The target is an XRE family transcriptional regulator from an unclassified Mesorhizobium, possibly a single domain of it.

Target sequence: MNRKPDLNDLEGDIGQMATLLDLLVDRLVDSPEYTDTSSVALGQSVSLSIVLRDMAERMRVTMATVHQAWLDERRAPH

Starting nanobody, numbered sequentially along the chain: EVQLVESGGGLVQPGGSLRLSCAASGVNLNNNMVGWFRQAPGKGREFVATHLSYRTTDRTNYADSVKGRFTISRDNAGNSVYLQMNSLRAEDTAVYYCLFRPLGLAGLTGNYQYWGQGTQVTVSS

Folding the sequences together gives this model.
């Protein structure tokens, strides 16, 4: 089976990445080492994960916007 | 400049209550972790309570020794953090410090965390 990727596949992949980063953030902030401030590296990893998650969410919104605009151009009246 | 100023400490009898306040300036308390730590004479600084809040994530943690007696809260509009301490015991005697830990980009490009000057709580007969 040899199906070409399309914009729906890309949009799906971006959505999955955003969801996985949400999960990663949740797991890191629940760790005892973060709460008791005993690990600076874990604290920095939490901040990095939040930045990455926010970036992925912006990509999701941007992708949805661009994809809809592309569809609207192709639906021009004939 | 970030400043955290604790208040509300004092002398109280065992079984009494106190409410600590932490006023923050130079920082927005939205989307961060705030908390309370304490240090008794001759001991290291000890975790008491934290509240992490960002977007849809909300996490509150307490040290086992204070669960059910202490409650952390915050007022983001008033840029303040609180610790309600009930059923106080002699072993709660310590200097209490407010903690602010920025999250996201602020947590990567600035100081990892900030502390207040502390407020003394003394529980004595």
């Amino acid at each position: 089976m040899n199906r070409k990727p399309d914009l729906n596949d890309l949009e799906g992949d971006i959505g999955q990445m955003a969801t996985l980063l949400d999960l990663l953030v949740d797991r890191l902030v629940d760790s005892p080492e973060y709460t008791d401030t005993s690990s600076v590296a874990l604290g920095q990893s939490v901040s990095l994960s939040i930045v990455l998650r926010d970036m992925a969410e912006r990509m999701r919104v941007t992708m949805a916007t661009v994809h809809q605009a592309w569809l609207d151009e192709r639906r021009a009246p004939h | 400049e970030v400043q955290l100023v604790e208040s509300g400490g004092g002398l109280v009898q065992p079984g009494g209550s106190l409410r600590l306040s932490c006023a923050a300036s130079g920082v927005n308390l939205n989307n961060n972790m705030v908390g309370w730590f304490r240090q008794a004479p001759g001991k290291g600084r000890e975790f008491v309570a934290t509240h992490l809040s960002y977007r849809t994530t909300d996490r509150t943690n307490y040290a086992d020794s204070v669960k059910g007696r202490f409650t952390i809260s915050r007022d983001n509009a008033g840029n303040s953090v609180y610790l309600q301490m009930n059923s106080l015991r002699a072993e709660d005697t310590a200097v209490y410090y407010c903690l602010f830990r920025p999250l996201g980009l602020a947590g990567l490009t600035g100081n990892y965390q900030y502390w207040g000057q502390g407020t003394q709580v003394t529980v004595s007969s």

All structures and effects described here are predictions from a model, and none has been checked by experiment.

The first mutant carries T57->I in the nanobody's CDR2, and predicted affinity is essentially unchanged. T57 has no stable contact with the target, and the isoleucine only grazes target V25. Nearby, binder Y54 gains contact with target D54 and binder T56 forms a hydrogen bond to target R53, without a net benefit. The starting design remains the current lead.

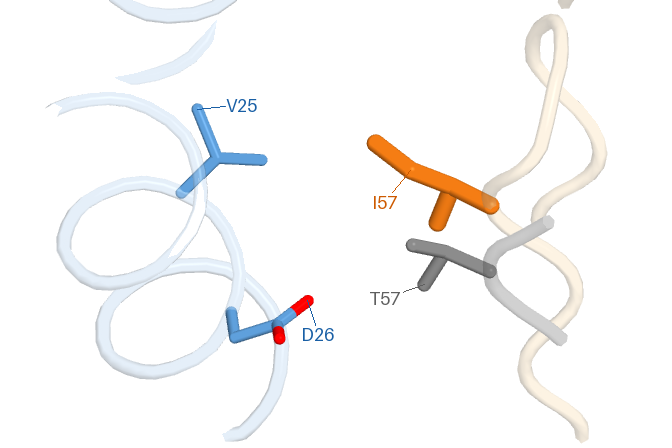
T57->I near target V25 and D26, with the old side chain in gray, the new one in orange and target residues in blue. Here and below, any dashes link polar atoms that lie close in one sampled model; some don't hold up in repeat predictions, and the text doesn't count them.

Combining L52->D in CDR2 with G104->E in CDR3 gives a poorer predicted binder. In the current lead, L52 rests against target V29 and Y34, while G104 lies at the edge of contact with target S47, I50 and V51. The mutant cannot be placed reliably on the target. Both mutations bring a negative charge to largely nonpolar surface, where shedding water would be costly, and either could be responsible. Neither is kept.

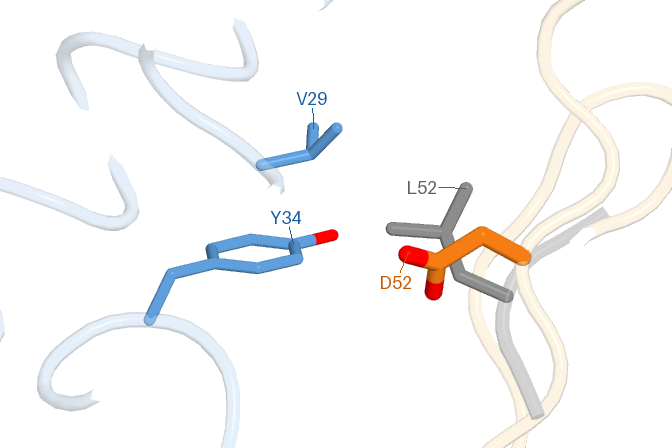
L52->D, shown with target V29 and Y34.

With L52->Y in CDR2 and Y112->F in CDR3, the nanobody is about as likely to bind as the current lead, by the model. The tyrosine at 52 keeps target V29 but exchanges Y34 for I50. The phenylalanine covers target V40 and G43 just as Y112 does, suggesting that the ring matters more there than the hydroxyl. Binder W115 gains contact with target T37, while binder N61 loses target T35. The current lead stays as it is.

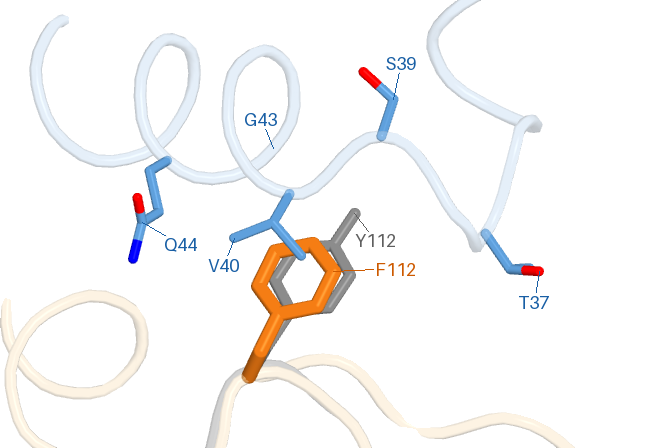
Y112->F, shown with target T37, S39, V40, G43 and Q44.

The next mutant has Y112->W alone, and predicted affinity increases. The tryptophan retains the tyrosine's contacts with target V40 and G43 and extends to T37, S38 and S39, although binder N61 loses target T35. Having no side chain, G43 leaves a flat spot on the target helix that suits an aromatic ring, and the wider indole may help by covering the adjoining loop too. This mutant becomes the current lead.

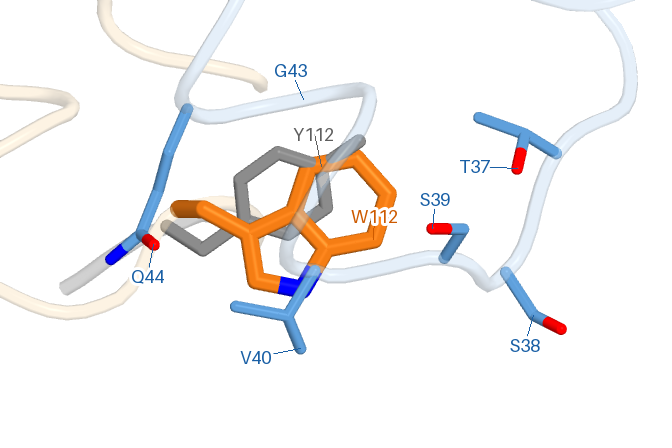
Y112->W, shown with target T37, S38, S39, V40, G43 and Q44.

L103->S, in CDR3, makes the nanobody less likely to bind, by the model. L103 makes a hydrophobic contact with target I50, whereas the serine mutant has no dependable placement on the target. A short polar side chain would cover I50 poorly, which may account for the decline in this background. The current lead keeps its leucine.

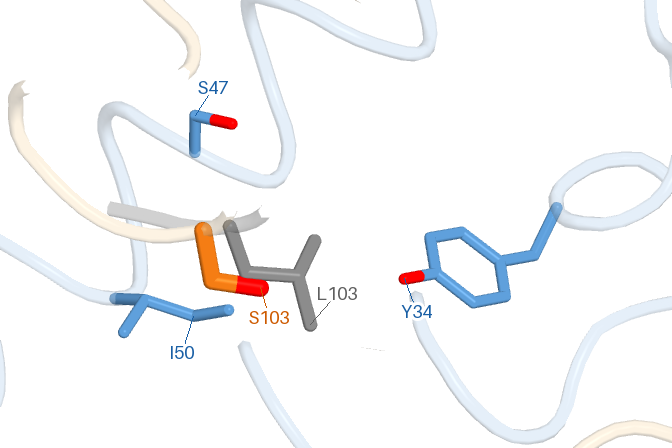
L103->S, shown with target Y34, S47 and I50.

The L52->F mutant is a better predicted binder. In the current lead, L52 reaches only target V29, but the phenylalanine sits among V25, V29, Y34 and V46. These residues form a hydrophobic patch that a large, nonpolar ring appears to fill more completely. The surroundings adjust as well: binder F37 meets target D36, and binder Y54 meets target R53. Binder R55 gains contact with target D22 and gives up its salt bridge to target D54, while binder T57 loses a hydrogen bond to target R53. F52 joins W112 in the current lead.

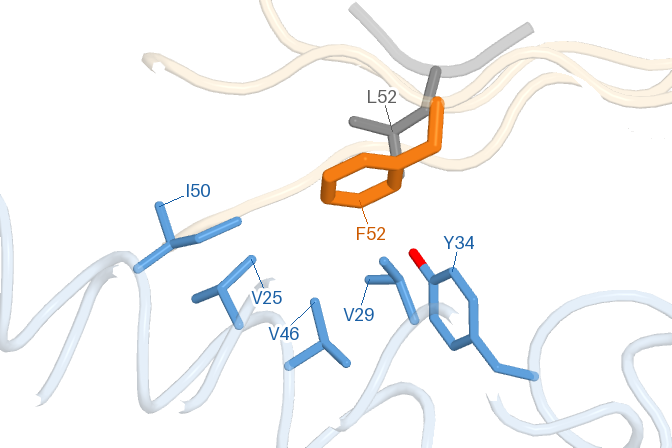
L52->F, shown with target V25, V29, Y34, V46 and I50.

Pairing N28->T in CDR1 with the reversion F52->L decreases predicted affinity sharply. Neither residue at 28 engages the target in a lasting way. The leucine at 52 holds on to target V29 but loses V25, Y34 and V46. Binder F37, R55 and R101 also lose contact with target D36, D22 and T37, respectively, while binder W112 gains target S39. The previous mutant points to the missing ring as the likely cause, though N28->T may contribute. Both mutations are dropped.

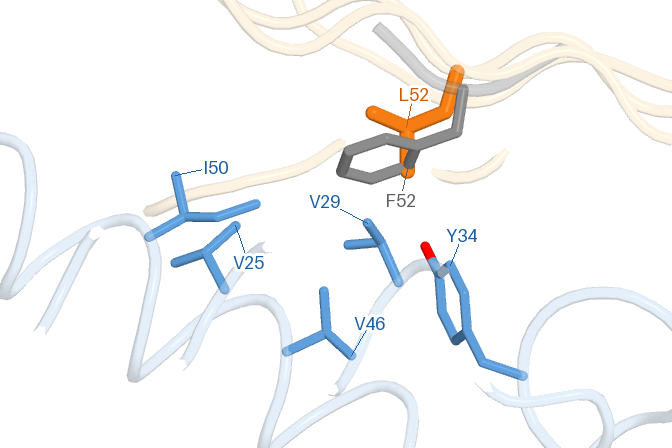
F52->L, shown with target V25, V29, Y34, V46 and I50.

R59->K in CDR2, together with Q113->N in CDR3, makes the nanobody more likely to bind, by the model. The lysine preserves the arginine's salt bridges to target D26 and D30, adds a hydrogen bond to the D26 backbone and lies closely against D30. Position 113 only brushes target T37, before and after, and binder W112 gains contact with target S39. A compact positive group may fit the acidic pair more snugly, but the two mutations are not separated here, so neither can take the credit alone. Both enter the current lead.

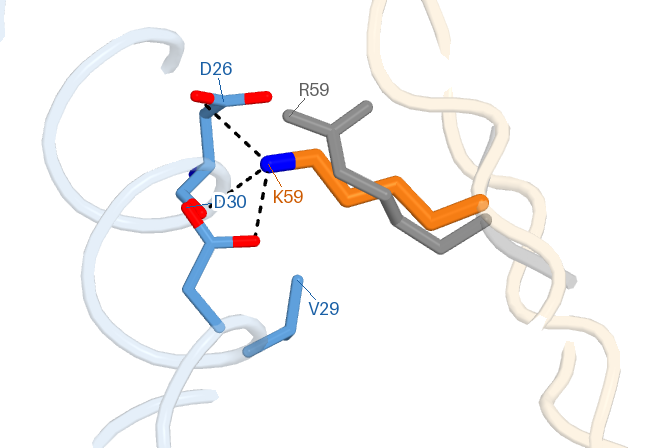
R59->K, shown with target D26, V29 and D30.

A mutant with R101->T and L103->S, both in CDR3, shows little change in predicted affinity. R101 hydrogen-bonds to the backbone of target Y34 and lies against Y34 and T37, whereas the threonine makes only faint contact with Y34. The serine at 103 leaves target I50, which binder N32 now contacts. Binder G104 loses its backbone hydrogen bond to target S47, and binder W112 loses target S39 and V40. N32 may compensate in part, but the contacts do not explain why so many losses are tolerated when L103->S alone was unfavorable earlier. The current lead is retained.

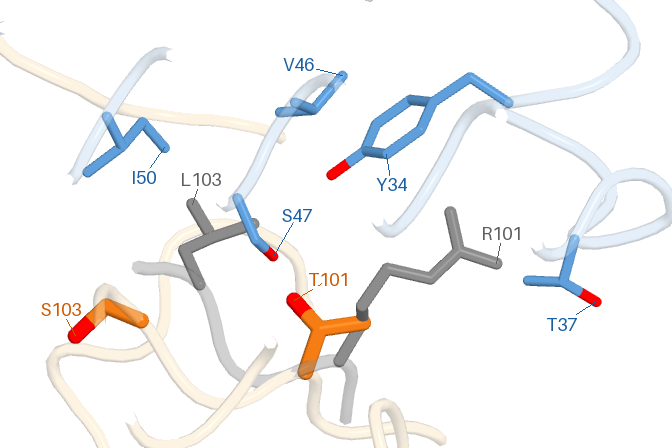
R101->T and L103->S, shown with target Y34, T37, V46, S47 and I50.

M33->P, in CDR1, yields a much poorer predicted binder. The long, flexible methionine lies against target Y34, which the proline scarcely reaches, and binder T50 loses its contact with target T35. Proline also restricts the backbone and removes an amide hydrogen, so a disturbed local structure may add to the loss of hydrophobic contact. M33 stays.

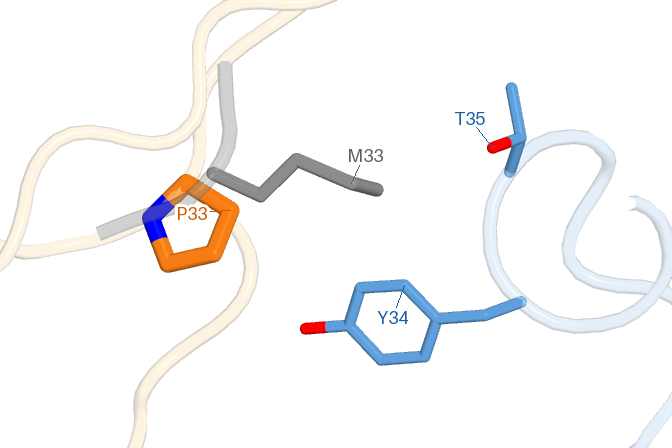
M33->P, shown with target Y34 and T35.

With L108->E in CDR3, the nanobody is far less likely to bind, by the model. L108 nestles against Q44, S47 and L48 on a target helix, and the glutamate mutant finds no convincing binding position. None of those residues offers a positive charge, so the likely problem is an unpaired carboxylate where a hydrophobic side chain fits. The mutation is discarded.

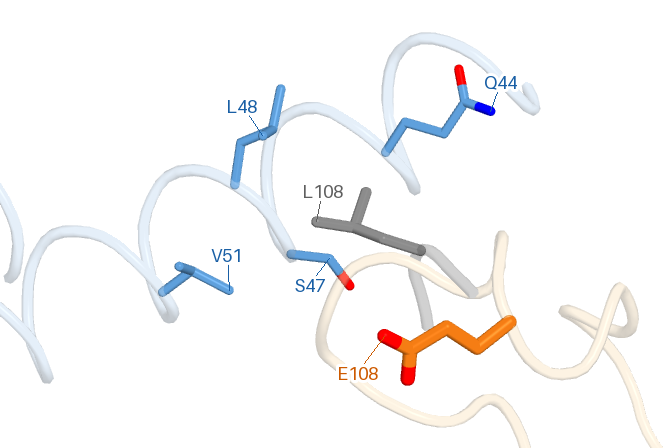
L108->E laid onto the earlier design's pose, with target Q44, S47, L48 and V51.

Predicted affinity holds roughly steady with W112->F. The smaller ring gives up target T37 and S39 but still covers V40 and G43. That helical surface therefore seems to be the main need at this position, with the tryptophan's extra reach adding little in the present background. The current lead keeps W112.

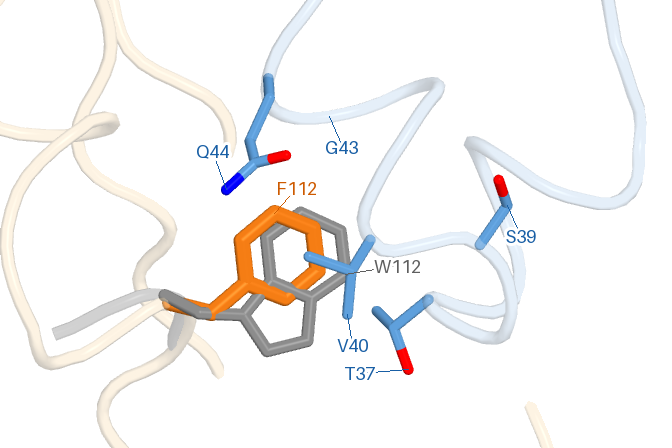
W112->F, shown with target T37, S39, V40, G43 and Q44.

F52->I on its own causes a large decrease in predicted affinity. The phenylalanine spans target V25, V29, Y34 and V46, while the isoleucine mutant cannot be positioned with confidence. Isoleucine is hydrophobic too, but it is shorter and branches next to the backbone, so this patch apparently demands size and shape as well as nonpolar character. F52 is retained.

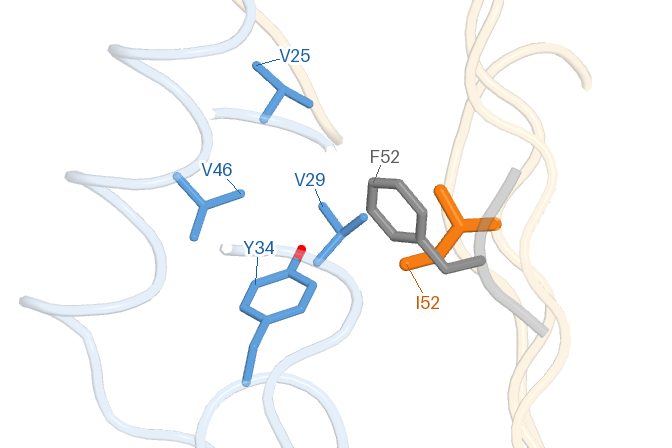
F52->I, shown with target V25, V29, Y34 and V46.

The mutant combining F52->I with W112->P is a far poorer predicted binder than the current lead. Here the isoleucine contacts target V29 and Y34 but misses V25 and V46. The proline keeps only a glancing contact with target V40, leaving T37, S39 and G43. Binder K59 loses its hydrogen bond to the backbone of target D26, while binder L105 gains target V51 and the backbone of binder T109 hydrogen-bonds to target Q44. Since F52->I is already very damaging alone, the proline's share is uncertain. Neither mutation is carried forward.

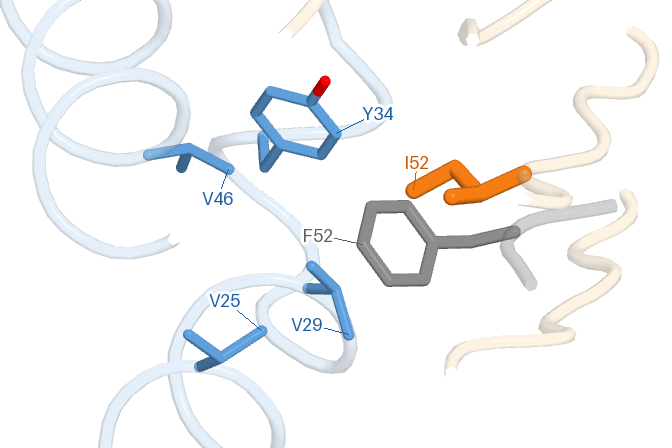
F52->I, from the mutant that also carries W112->P, shown with target V25, V29, Y34 and V46.

By the model, G104->V leaves the nanobody much less likely to bind. G104 brings the CDR3 backbone close enough to hydrogen-bond with target S47, and no reliable complex emerges with valine in its place. A branched side chain probably crowds the target helix or prevents a loop shape that glycine allows. This would also fit the earlier mutant containing G104->E. The glycine stays.

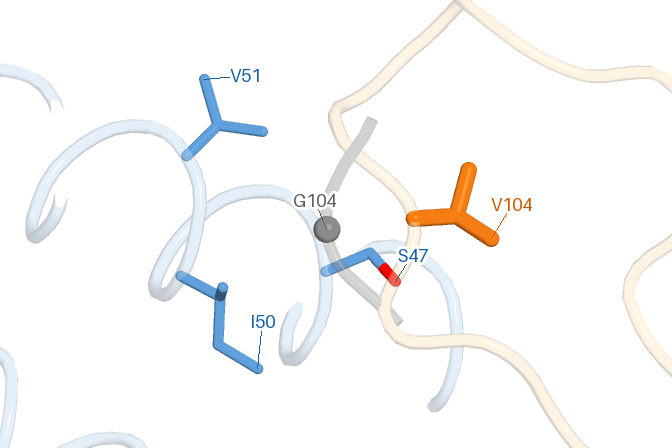
G104->V laid onto the earlier design's pose, with target S47, I50 and V51.

When F52->I is paired with the reversion K59->R, predicted affinity decreases steeply. The isoleucine again reaches target V29 and Y34 without V25 or V46. The arginine keeps the salt bridges to target D26 and D30 but lacks the lysine's backbone hydrogen bond and close fit against D30. Binder R55 switches its salt bridge from target D22 to D54 and moves away from the like charge of target R53. Binder T57 gains a hydrogen bond to R53, and binder T50 loses target T35. F52->I could explain the drop by itself, so this says little about lysine versus arginine. The current lead is unchanged.

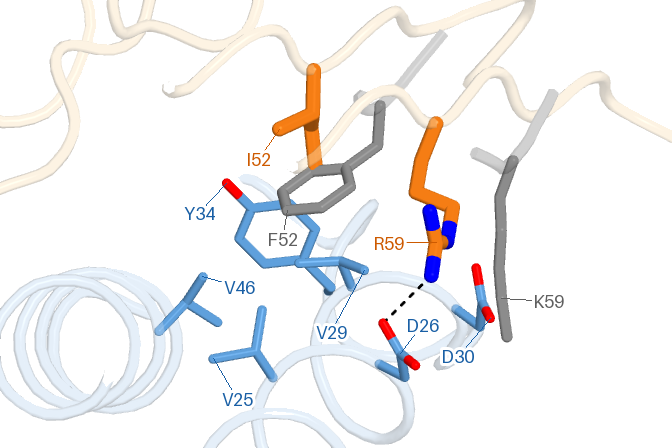
K59->R and F52->I, shown with target V25, D26, V29, D30, Y34 and V46.

The reversion W112->Y gives a predicted binder on a par with the current lead. The tyrosine loses target T37, still covers V40 and G43, and hydrogen-bonds to the backbone of target S39. Tryptophan's earlier advantage over tyrosine thus appears to depend on the rest of the design. W112 remains in place.

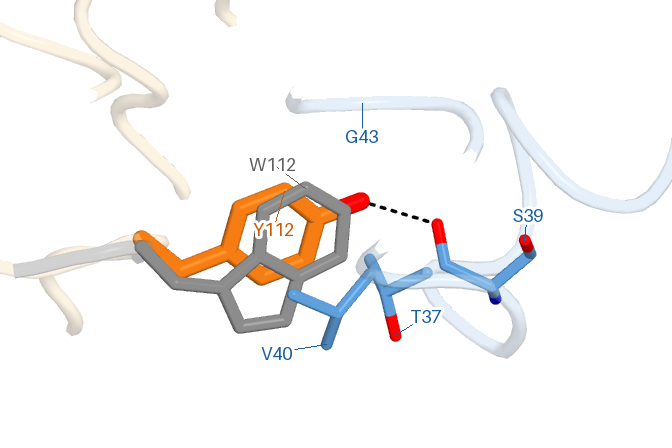
W112->Y, shown with target T37, S39, V40 and G43.

With G107->Q in CDR3, predicted affinity decreases. Glycine and glutamine both just skim target S47, and binder L105 gains contact with target V51, so the contacts do not account for the result. The loop may depend on glycine's backbone freedom. The mutation is not kept.

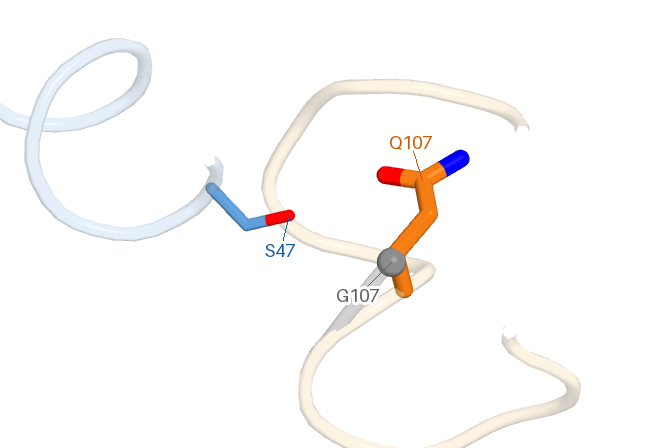
G107->Q, shown with target S47.

The best design overall carries L52->F, R59->K, Y112->W and Q113->N. It is a much better predicted binder than the starting nanobody, with moderate confidence in the modelled interface.

Final sequence: EVQLVESGGGLVQPGGSLRLSCAASGVNLNNNMVGWFRQAPGKGREFVATHFSYRTTDKTNYADSVKGRFTISRDNAGNSVYLQMNSLRAEDTAVYYCLFRPLGLAGLTGNWNYWGQGTQVTVSS

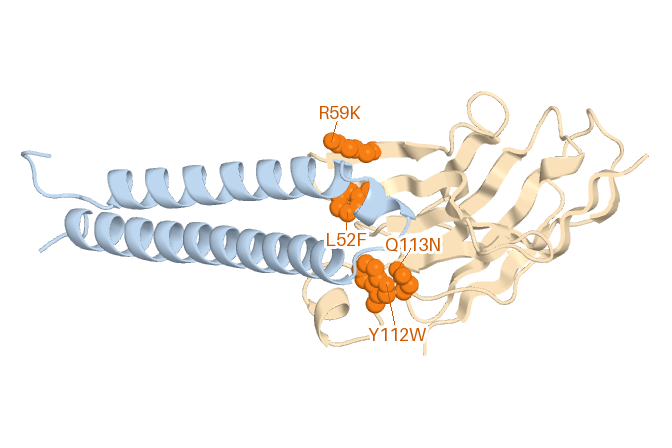
The whole final complex, with the target in pale blue, the nanobody in pale orange and the side chains that differ from the start as orange spheres.

For this target, the predictions favor a phenylalanine at binder position 52, filling the patch of target V25, V29, Y34 and V46, with binder M33 also lying against Y34. They favor a positive side chain at binder 59 facing target D26 and D30, with lysine in the best design. Binder 112 suits an aromatic ring over target V40 and G43, and tryptophan, phenylalanine and tyrosine perform similarly once the other mutations are present. In CDR3, the model prefers leucine at 108 against target Q44, S47 and L48, and glycine at 104 and 107 beside S47. The contribution of binder L103 against target I50 depends on context, and binder R101 can be replaced, at least alongside L103->S.

The predictions argue against smaller aliphatic side chains at binder 52, proline at 33, and added bulk at 104 or 107. They also disfavor negative charge on the target's nonpolar surfaces, most clearly at binder 108.